User: The target here is a DNA-binding MarR family transcriptional regulator from Hyphomicrobiales, and its site poses a mixed problem. Many of its side chains are positively charged arginines and lysines, which call for negative partners, yet greasy patches and uncharged polar groups lie between them. A binder has to answer all three at once. These are the sequences I want to discuss.
Target, possibly one domain of the full protein: MSHPCFCILLRQAARKTSSVYDNALAPLGINVAQFSTLRKIRRAGSISLTELAHLSELDRSTMGRNVKVLQRMGLIEPAVSDDHRETSVTLTAEGRDLVERGGPLWDQAQEEIEAKLGEDGVEQLQSLLRSLD
Starting binder, a 91-residue minibinder: SEELESFKAELRSRVAEIESLLARLKAKRAAAGEAAVDEDADLVNAEEKFADVKTDSQLVQESPEVSDEQIEDLREFVRKNIAQIEALLAQ

Structure prediction before any mutation:
Amino acid sequence: MSHPCFCILLRQAARKTSSVYDNALAPLGINVAQFSTLRKIRRAGSISLTELAHLSELDRSTMGRNVKVLQRMGLIEPAVSDDHRETSVTLTAEGRDLVERGGPLWDQAQEEIEAKLGEDGVEQLQSLLRSLD
Amino acid sequence: SEELESFKAELRSRVAEIESLLARLKAKRAAAGEAAVDEDADLVNAEEKFADVKTDSQLVQESPEVSDEQIEDLREFVRKNIAQIEALLAQ
Repeated sequence: MSHPCFCILLRQAARKTSSVYDNALAPLGINVAQFSTLRKIRRAGSISLTELAHLSELDRSTMGRNVKVLQRMGLIEPAVSDDHRETSVTLTAEGRDLVERGGPLWDQAQEEIEAKLGEDGVEQLQSLLRSLD
Repeated sequence: SEELESFKAELRSRVAEIESLLARLKAKRAAAGEAAVDEDADLVNAEEKFADVKTDSQLVQESPEVSDEQIEDLREFVRKNIAQIEALLAQ
């Protein structure tokens, strides 16, 4: 008896889920990963790329690329850092405004996922993920 | 199965196609004097999606079984990737 690869299945589920958030955030011109990064920066006020990468569970080079994109979009800017060897970033006024406008759009995505799964589906998903620990 | 082996071959061809399209997009953006690749939001997004396609393709190549639903979902993901890069090339 053979089974479909569980990695393919879970990656498919992640792609389907991320698409719901990305579609909801589309009016802001960002995706869910970018919105998550901006919220981390807002919460910190000012944060180094090393720490931001750590919080995001990404390697430093990947976070560096993501930060450059957000800087080019005008959403973040360099900040004063205690460690003069490493860049810290903070939100621009545009970045703060975008995070504020993104909250309700994120909530819409949350509601859409809940509606698709139903109350039982949400509970089953959480239980299934705990089983994989 | 014969259908699964045909799909595996299709995926290998699509991966090569995406790689070629991305190379063309990078060359076009470089010739236009645009920002470095790692600062170009379109290129970063396209590279990330291509990395996903490559990972999914490798998993499929090593799998003895993939459902019809999984095949169709992955075809759609690949199609969207190709269409996105082609649209960027047309700009």
How does the starting binder meet the site?

Model: Mostly with its second helix. There, D52 and D56 form salt bridges with the target's R11, and D56 also reaches R15, while L59 covers the greasy C7 and I8. In the loop before that helix, D38 pairs with the target's K68 and A35 lies against R72. On the third helix, D73 touches Q12 and F77 rests on R15. Everything said here about structure and binding is a model's prediction, presumably a reasonable guess, and none of it has been measured.

User: Step 1 is E48→Y + E65→L. E48, on helix 2, only grazes the target's N66. E65, in the loop between helices 2 and 3, hydrogen-bonds to S2. What happens?

Model: The pair is predicted to bind more tightly, so both mutations enter the reference. Y48 now hydrogen-bonds to N66, and L65 gives up S2 to lie against P4. A greasy side chain suits proline better than a charged one does, which may help, but this step can't divide the credit.

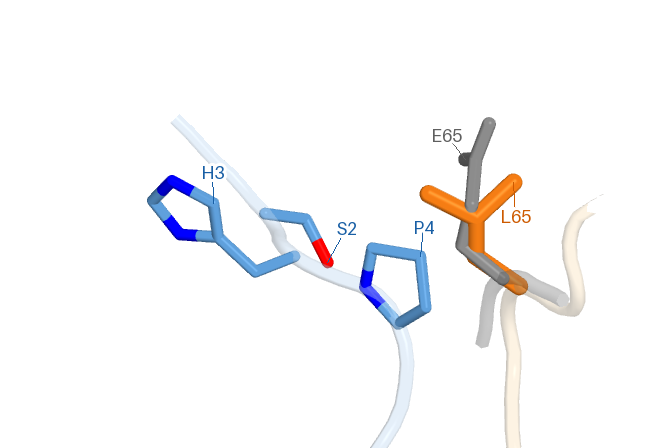
Close-up of E65→L, with the old side chain gray, the new one orange and the target's S2, H3 and P4 blue. The close-ups each come from a single predicted structure, whose polar contacts are dashed; the text goes by what most predictions agree on, which may be fewer bonds.

User: Step 2 is A41→N alone. A41 sits near the start of helix 2, at the edge of the target's V69.

Model: It is predicted to bind much more weakly, and the reference stays put. The model finds no reliable docking for this variant, so there are no new contacts to read and nothing in them to explain the drop.

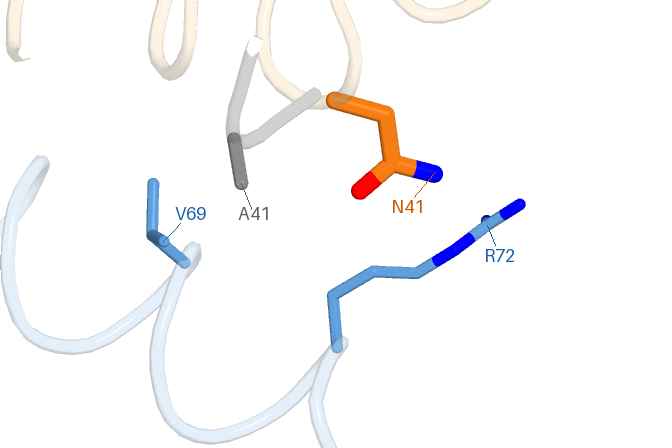
Close-up of A41→N, laid onto the earlier design's pose, with the target's V69 and R72.

User: Step 3 is A35→W + F77→G. A35 lies on the target's R72 from the loop, and F77 covers R15 from helix 3.

Model: This version is predicted to bind more weakly and is dropped. W35 still lies on R72, but G77 has no lasting contact with the target. D52 picks up a salt bridge with R15, and L65 reaches H3. Glycine has no side chain to cover R15, a likely part of the cost, though W35 can't be cleared.

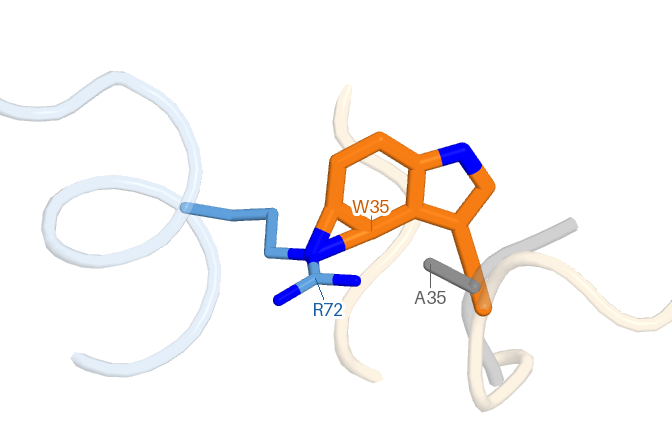
Close-up of A35→W beside the target's R72.

User: Step 4 is A35→V + A41→N + N81→H. The first two residues touch the target's R72 and V69, as before, while N81, on helix 3, touches nothing on the target.

Model: The trio is predicted to bind more tightly and becomes the new reference. V35 keeps R72, and H81 is as free of the target as N81 was. N41 now hydrogen-bonds to the target's Q34 and lies against V69 and M73, while the binder's N45 hydrogen-bonds to N31. Asparagine can bond to Q34 where alanine could not, a plausible benefit. Still, the same mutation did badly alone in step 2, so its value seems to depend on its company.

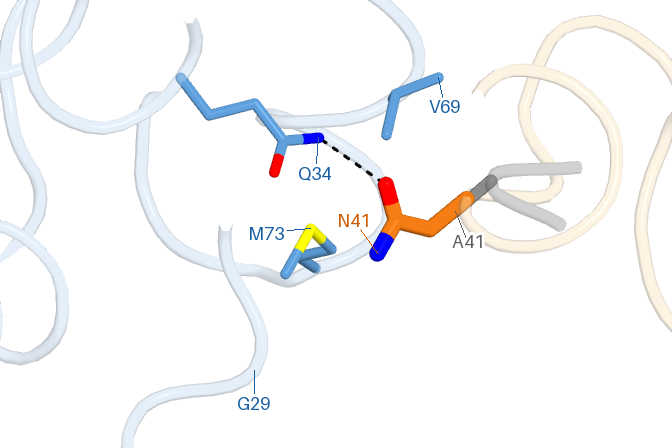
Close-up of A41→N with the target's G29, Q34, V69 and M73.

User: Step 5 is E39→F. E39 is in the loop just ahead of helix 2, against the target's R72.

Model: It is predicted to bind more weakly, so E39 remains. F39 finds no stable partner on the target, and D38 loses its salt bridge with K68. V35 and V37 still meet R72, V35 now through a backbone hydrogen bond. Phenylalanine has no negative charge to offer R72, which probably matters.

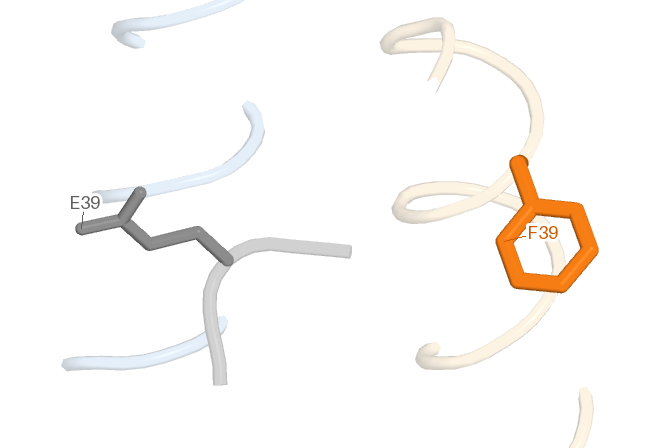
Close-up of E39→F, the old binder laid onto the new pose, with no target residue near enough to be drawn.

User: Step 6 is D73→R. D73, on helix 3, has a salt bridge with the target's R15.

Model: Here the model predicts tighter binding, and R73 joins the reference. That is surprising on charge alone, since the salt bridge goes and R73 sits near K16, which is also positive. R73 does lie along Q12 and K16, S67 now touches P4, and the side chain of Q70 hydrogen-bonds to the backbone of C5. The longer side chain's reach may outweigh the lost charge pair.

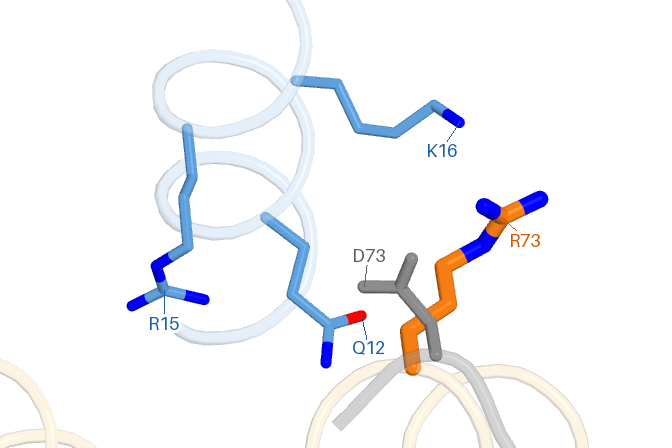
Close-up of D73→R with the target's Q12, R15 and K16.

User: Step 7 is N41→F + S63→L. N41 bonds to the target's Q34 and touches V69 and M73. S63, in the loop after helix 2, only brushes C5 and I8.

Model: The pair is predicted to bind much more weakly, and the reference is unchanged. No trustworthy docked arrangement comes out, so the new contacts are unknown. Phenylalanine can't replace N41's hydrogen bond to Q34, one possible cause, but S63→L may share the blame.

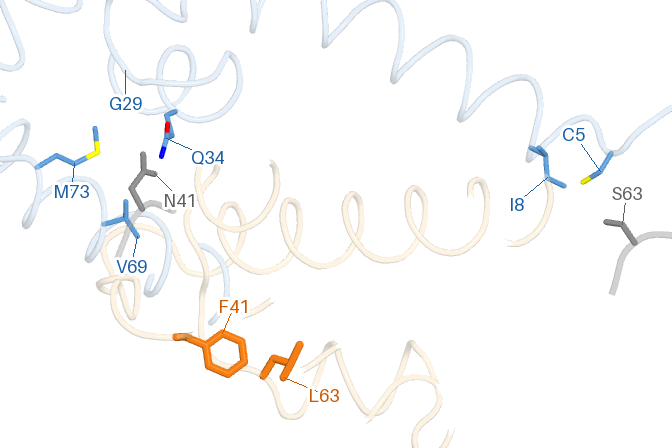
Close-up of N41→F and S63→L, laid onto the earlier design's pose, with the target's C5, I8, G29, Q34, V69 and M73.

User: Step 8 is E39→Q, at the loop position that meets the target's R72.

Model: This one is predicted to bind much more weakly, and E39 stays. Q39 makes no steady contact, D38 again loses K68, and S67 comes off P4. Glutamine is close to glutamate in size but uncharged, which suggests that the negative charge near R72 is what counts.

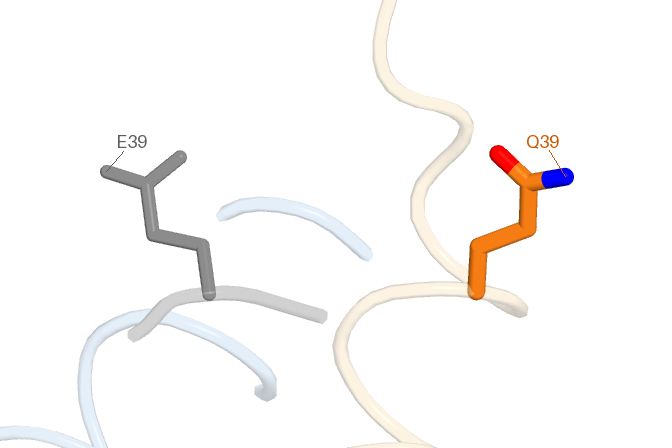
Close-up of E39→Q, the old binder laid onto the new pose, with no target residue near enough to be drawn.

User: Step 9 is T55→Q + Q70→Y. T55, on helix 2, rests on the target's R11. Q70, on helix 3, touches I8 and Q12, with its side chain bonded to the backbone of C5 and its own backbone bonded to Q12.

Model: Much weaker binding is predicted, and neither mutation is kept. Q55 does add a hydrogen bond to R11, D52 gains R15 and the binder's E69 pairs with K16. But Y70 keeps only its contacts with I8 and Q12, without either hydrogen bond, while E39 leaves R72, L65 leaves S2 and S67 leaves P4. Those losses probably outweigh the gains, though the two mutations can't be separated.

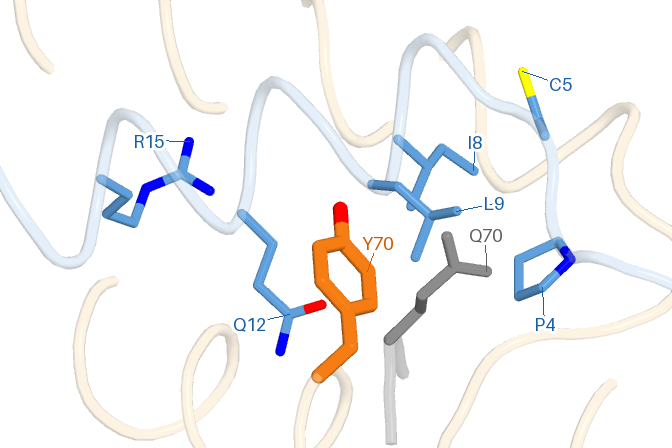
Close-up of Q70→Y with the target's P4, C5, I8, L9, Q12 and R15.

User: Step 10 is L65→F + Q70→K. L65 lies over the target's S2, H3 and P4, and Q70 has the contacts just described.

Model: The double mutant is predicted to bind much more weakly, so the reference holds. The model can't place it with any confidence, which leaves no contacts to explain the result or to say which mutation does the harm.

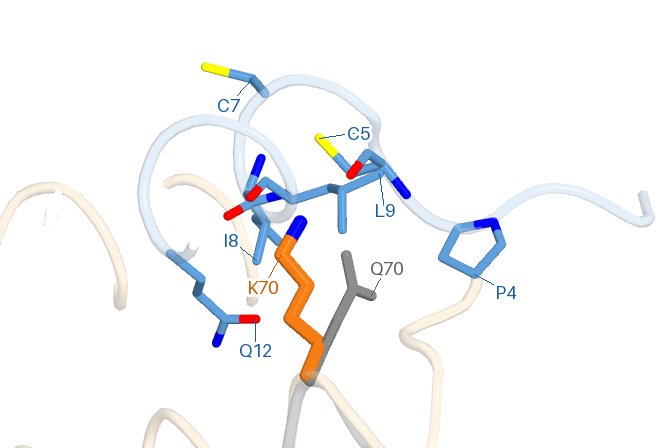
Close-up of Q70→K, laid onto the earlier design's pose, with the target's P4, C5, C7, I8, L9 and Q12.

User: Step 11 is E34→K. E34 is at the start of the loop, just within reach of the target's R72.

Model: It is predicted to bind more weakly and is not adopted. K34 has no steady contact with the target. Replacing a negative charge with a positive one near R72 likely adds repulsion.

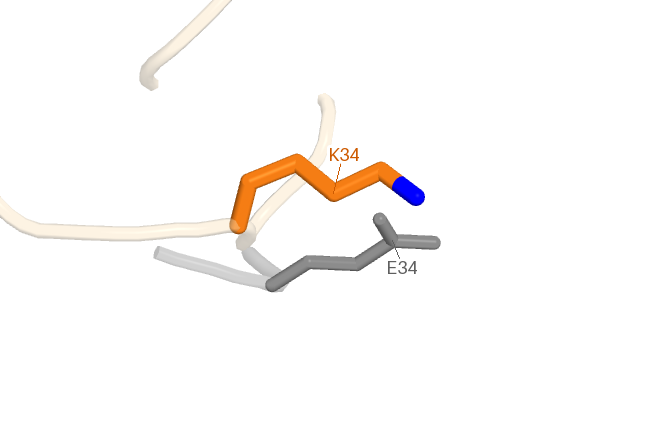
Close-up of E34→K, with no target residue near enough to be drawn.

User: Step 12 is V35→S + Y48→I + P64→Y. V35 lies on the target's R72, Y48 touches T62 and hydrogen-bonds to N66, and P64, in the loop after helix 2, is clear of the target.

Model: Together they are predicted to bind more weakly, and all three are discarded. S35 gains a hydrogen bond to R72, but I48 merely skims N66, Y64 touches nothing, and L65 loses S2. Isoleucine can't form the hydrogen bond that tyrosine made to N66, a likely cost, though not one this step isolates.

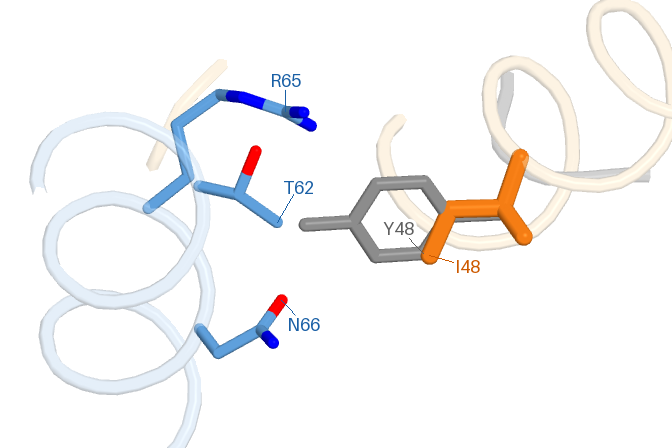
Close-up of Y48→I with the target's T62, R65 and N66.

User: Step 13 is D52→E + P64→I + F77→E. D52 binds the target's R11 through both a salt bridge and its backbone, P64 touches nothing, and F77 covers R15.

Model: The prediction is weaker binding, and the reference survives. Yet E52 keeps R11 and adds a salt bridge with R15, E77 also pairs with R15, and I64 is still clear of the target. The contacts look richer, so they don't explain the loss.

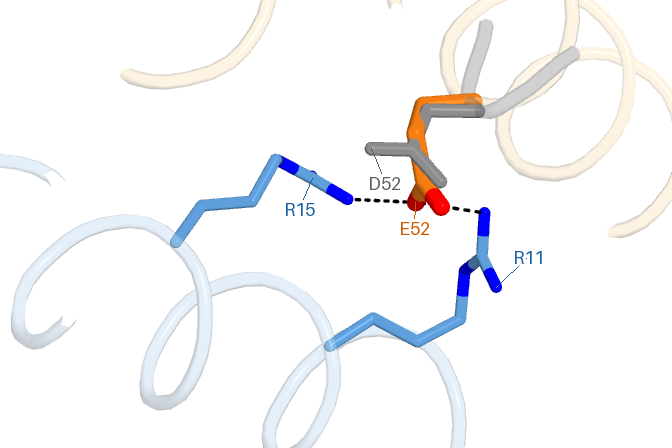
Close-up of D52→E with the target's R11 and R15.

User: Step 14 is N41→A + T55→D + L65→D. In the reference these residues meet the target's Q34, V69 and M73; R11; and S2, H3 and P4, in that order.

Model: This trio is predicted to bind much more weakly and goes no further. A41 only skirts V69, D55 hardly reaches R11, and D65 holds S2 but lets go of H3 and P4. S67 also leaves P4, and Q70 no longer lies against Q12. Contact thins out at all three sites, which probably adds up, but no single mutation can be blamed.

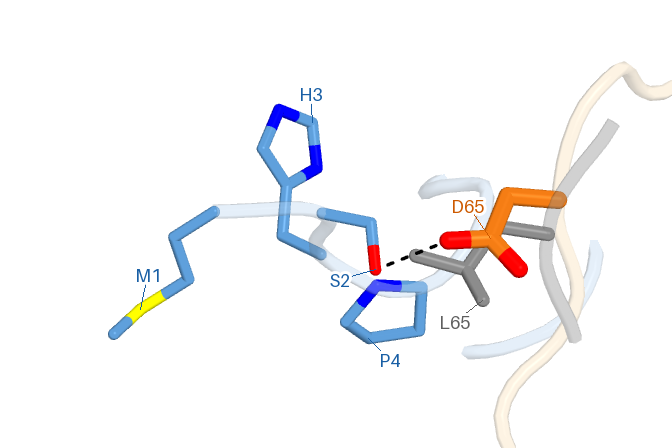
Close-up of L65→D with the target's M1, S2, H3 and P4.

User: Step 15 is V44→I + V60→P. Both are on helix 2, V44 against the target's V69 and V60 at the fringe of I8.

Model: Much weaker binding is predicted, and both valines stay. The docking is too uncertain to read. Proline tends to disrupt helices, so V60→P is a reasonable suspect, but V44→I isn't cleared.

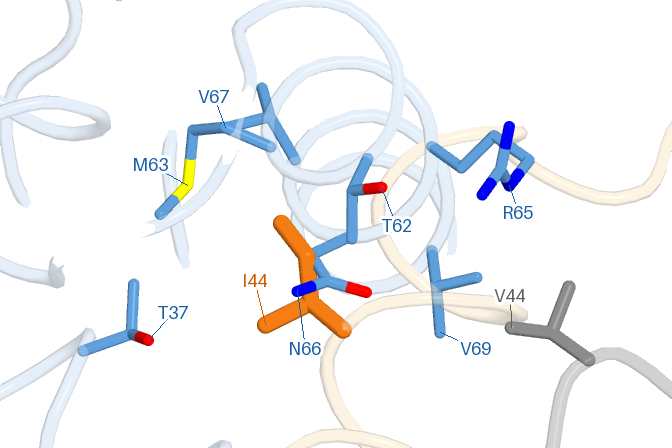
Close-up of V44→I, laid onto the earlier design's pose, with the target's T37, T62, M63, R65, N66, V67 and V69.

User: Step 16 is E39→P, again at the residue resting on the target's R72.

Model: It is predicted to bind much more weakly and is rejected. P39 has only a marginal touch on R72, V35 comes away from R72, D38 loses K68 and L65 loses S2. Like phenylalanine and glutamine, proline brings no negative charge to R72.

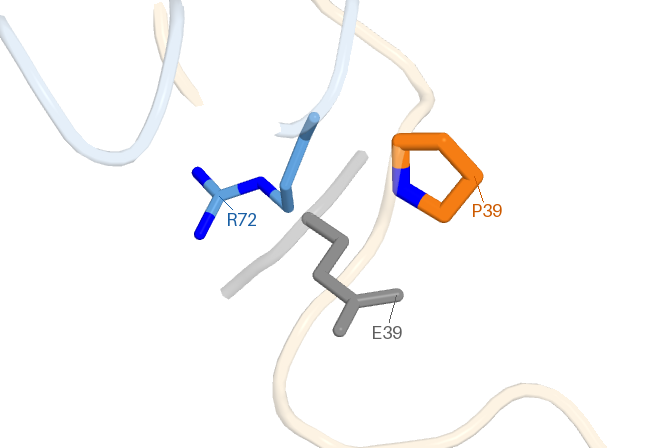
Close-up of E39→P, the old binder laid onto the new pose, with the target's R72.

User: Step 17 is V44→N + I71→K. V44 lies against the target's V69, and I71, on helix 3, has no contact with the target.

Model: The pair is predicted to bind more tightly, and both mutations enter the reference. N44 still rests on V69, and K71 is as free of the target as I71 was. The listed contacts barely change, so they don't explain the gain or show which mutation brings it.

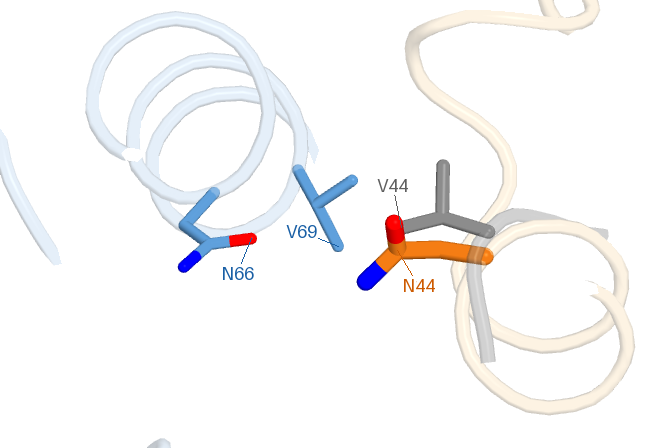
Close-up of V44→N with the target's N66 and V69.

User: Step 18 is E39→D + V60→A + F77→M. E39 meets the target's R72, V60 grazes I8 and F77 covers R15.

Model: Predicted binding is much weaker, and the reference is kept. No dependable pose emerges. Aspartate keeps the charge at 39 on a shorter side chain, which may not reach as well, but the other two mutations could be equally responsible.

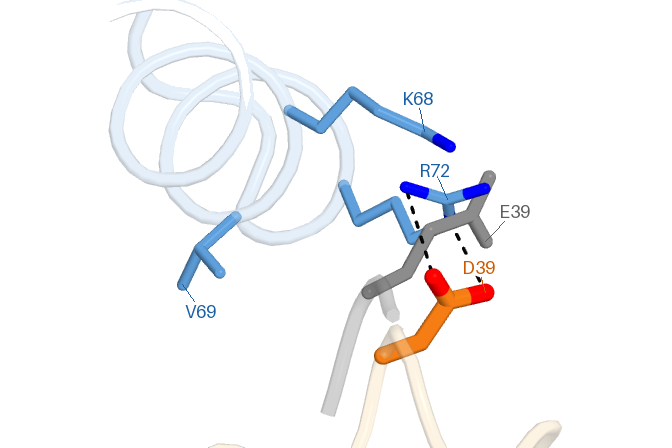
Close-up of E39→D with the target's K68, V69 and R72.

User: Step 19 is L65→E. L65 lies against the target's H3 and P4.

Model: It is predicted to bind much more weakly, and L65 stays. E65 turns to a hydrogen bond with S2, and although Q70 now touches P4, L65's own contacts with H3 and P4 are gone. A charged side chain is a poor substitute for a greasy one against proline, a likely reason.

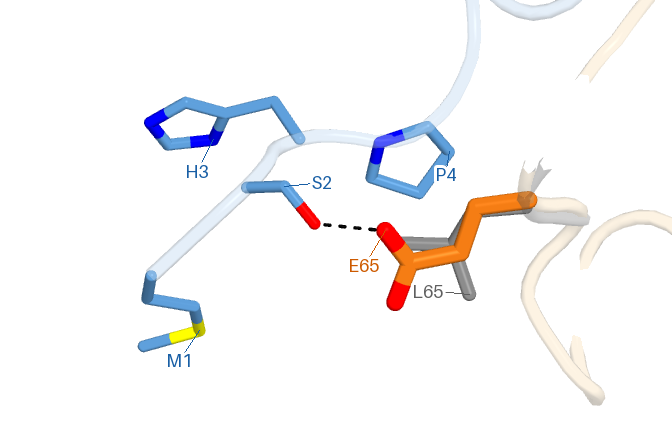
Close-up of L65→E with the target's M1, S2, H3 and P4.

User: Which design is best overall, and what does it carry?

Model: The reference from step 17. It has E48→Y, E65→L, A35→V, A41→N, N81→H, D73→R, V44→N and I71→K, and it is predicted to bind much more tightly than the starting binder.
Final binder: SEELESFKAELRSRVAEIESLLARLKAKRAAAGEVAVDEDNDLNNAEYKFADVKTDSQLVQESPLVSDEQKERLREFVRKHIAQIEALLAQ

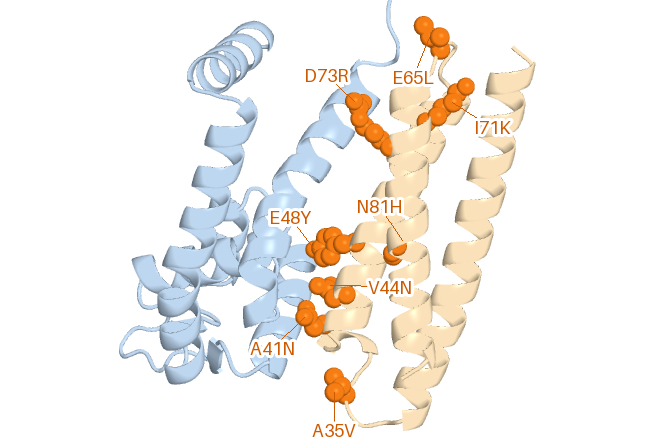
The whole final complex, target pale blue and binder pale orange, with the side chains that differ from the start as orange spheres.

User: So what does this target want from a binder?

Model: The predictions favor acids in the loop before helix 2. E39 faces the target's R72, and F, Q and P each do worse there alone; D also fails, but only in company. Lysine at 34 is unfavorable too. D38 pairs with K68, and that bond disappears in all three single mutants at 39.

On helix 2, D52 and D56 answer R11 and R15, and L59 covers C7 and I8; D56 and L59 are never varied. Uncharged polar side chains are favored near V69 and Q34: N41 and N44 are both in the best design, though each arrives with partners and N41 fails alone in an earlier background. Y48 suits N66, again without a test of its own.

Position 65 wants a greasy side chain of leucine's size against H3 and P4. Glutamate is clearly worse there, while aspartate and phenylalanine fail only in combinations. On helix 3, the predictions favor keeping Q70 for C5 and Q12, and F77 over R15, but every alternative there is tested alongside other mutations. R73 is the caution against counting charges alone: it does better than aspartate despite sitting near K16.

What to avoid, then, is losing the negative charge at 39, adding a positive one at 34, or putting a charge at 65. An added hydrogen bond or salt bridge is no guarantee either, since steps 9 and 13 gain some and are still predicted to bind more weakly.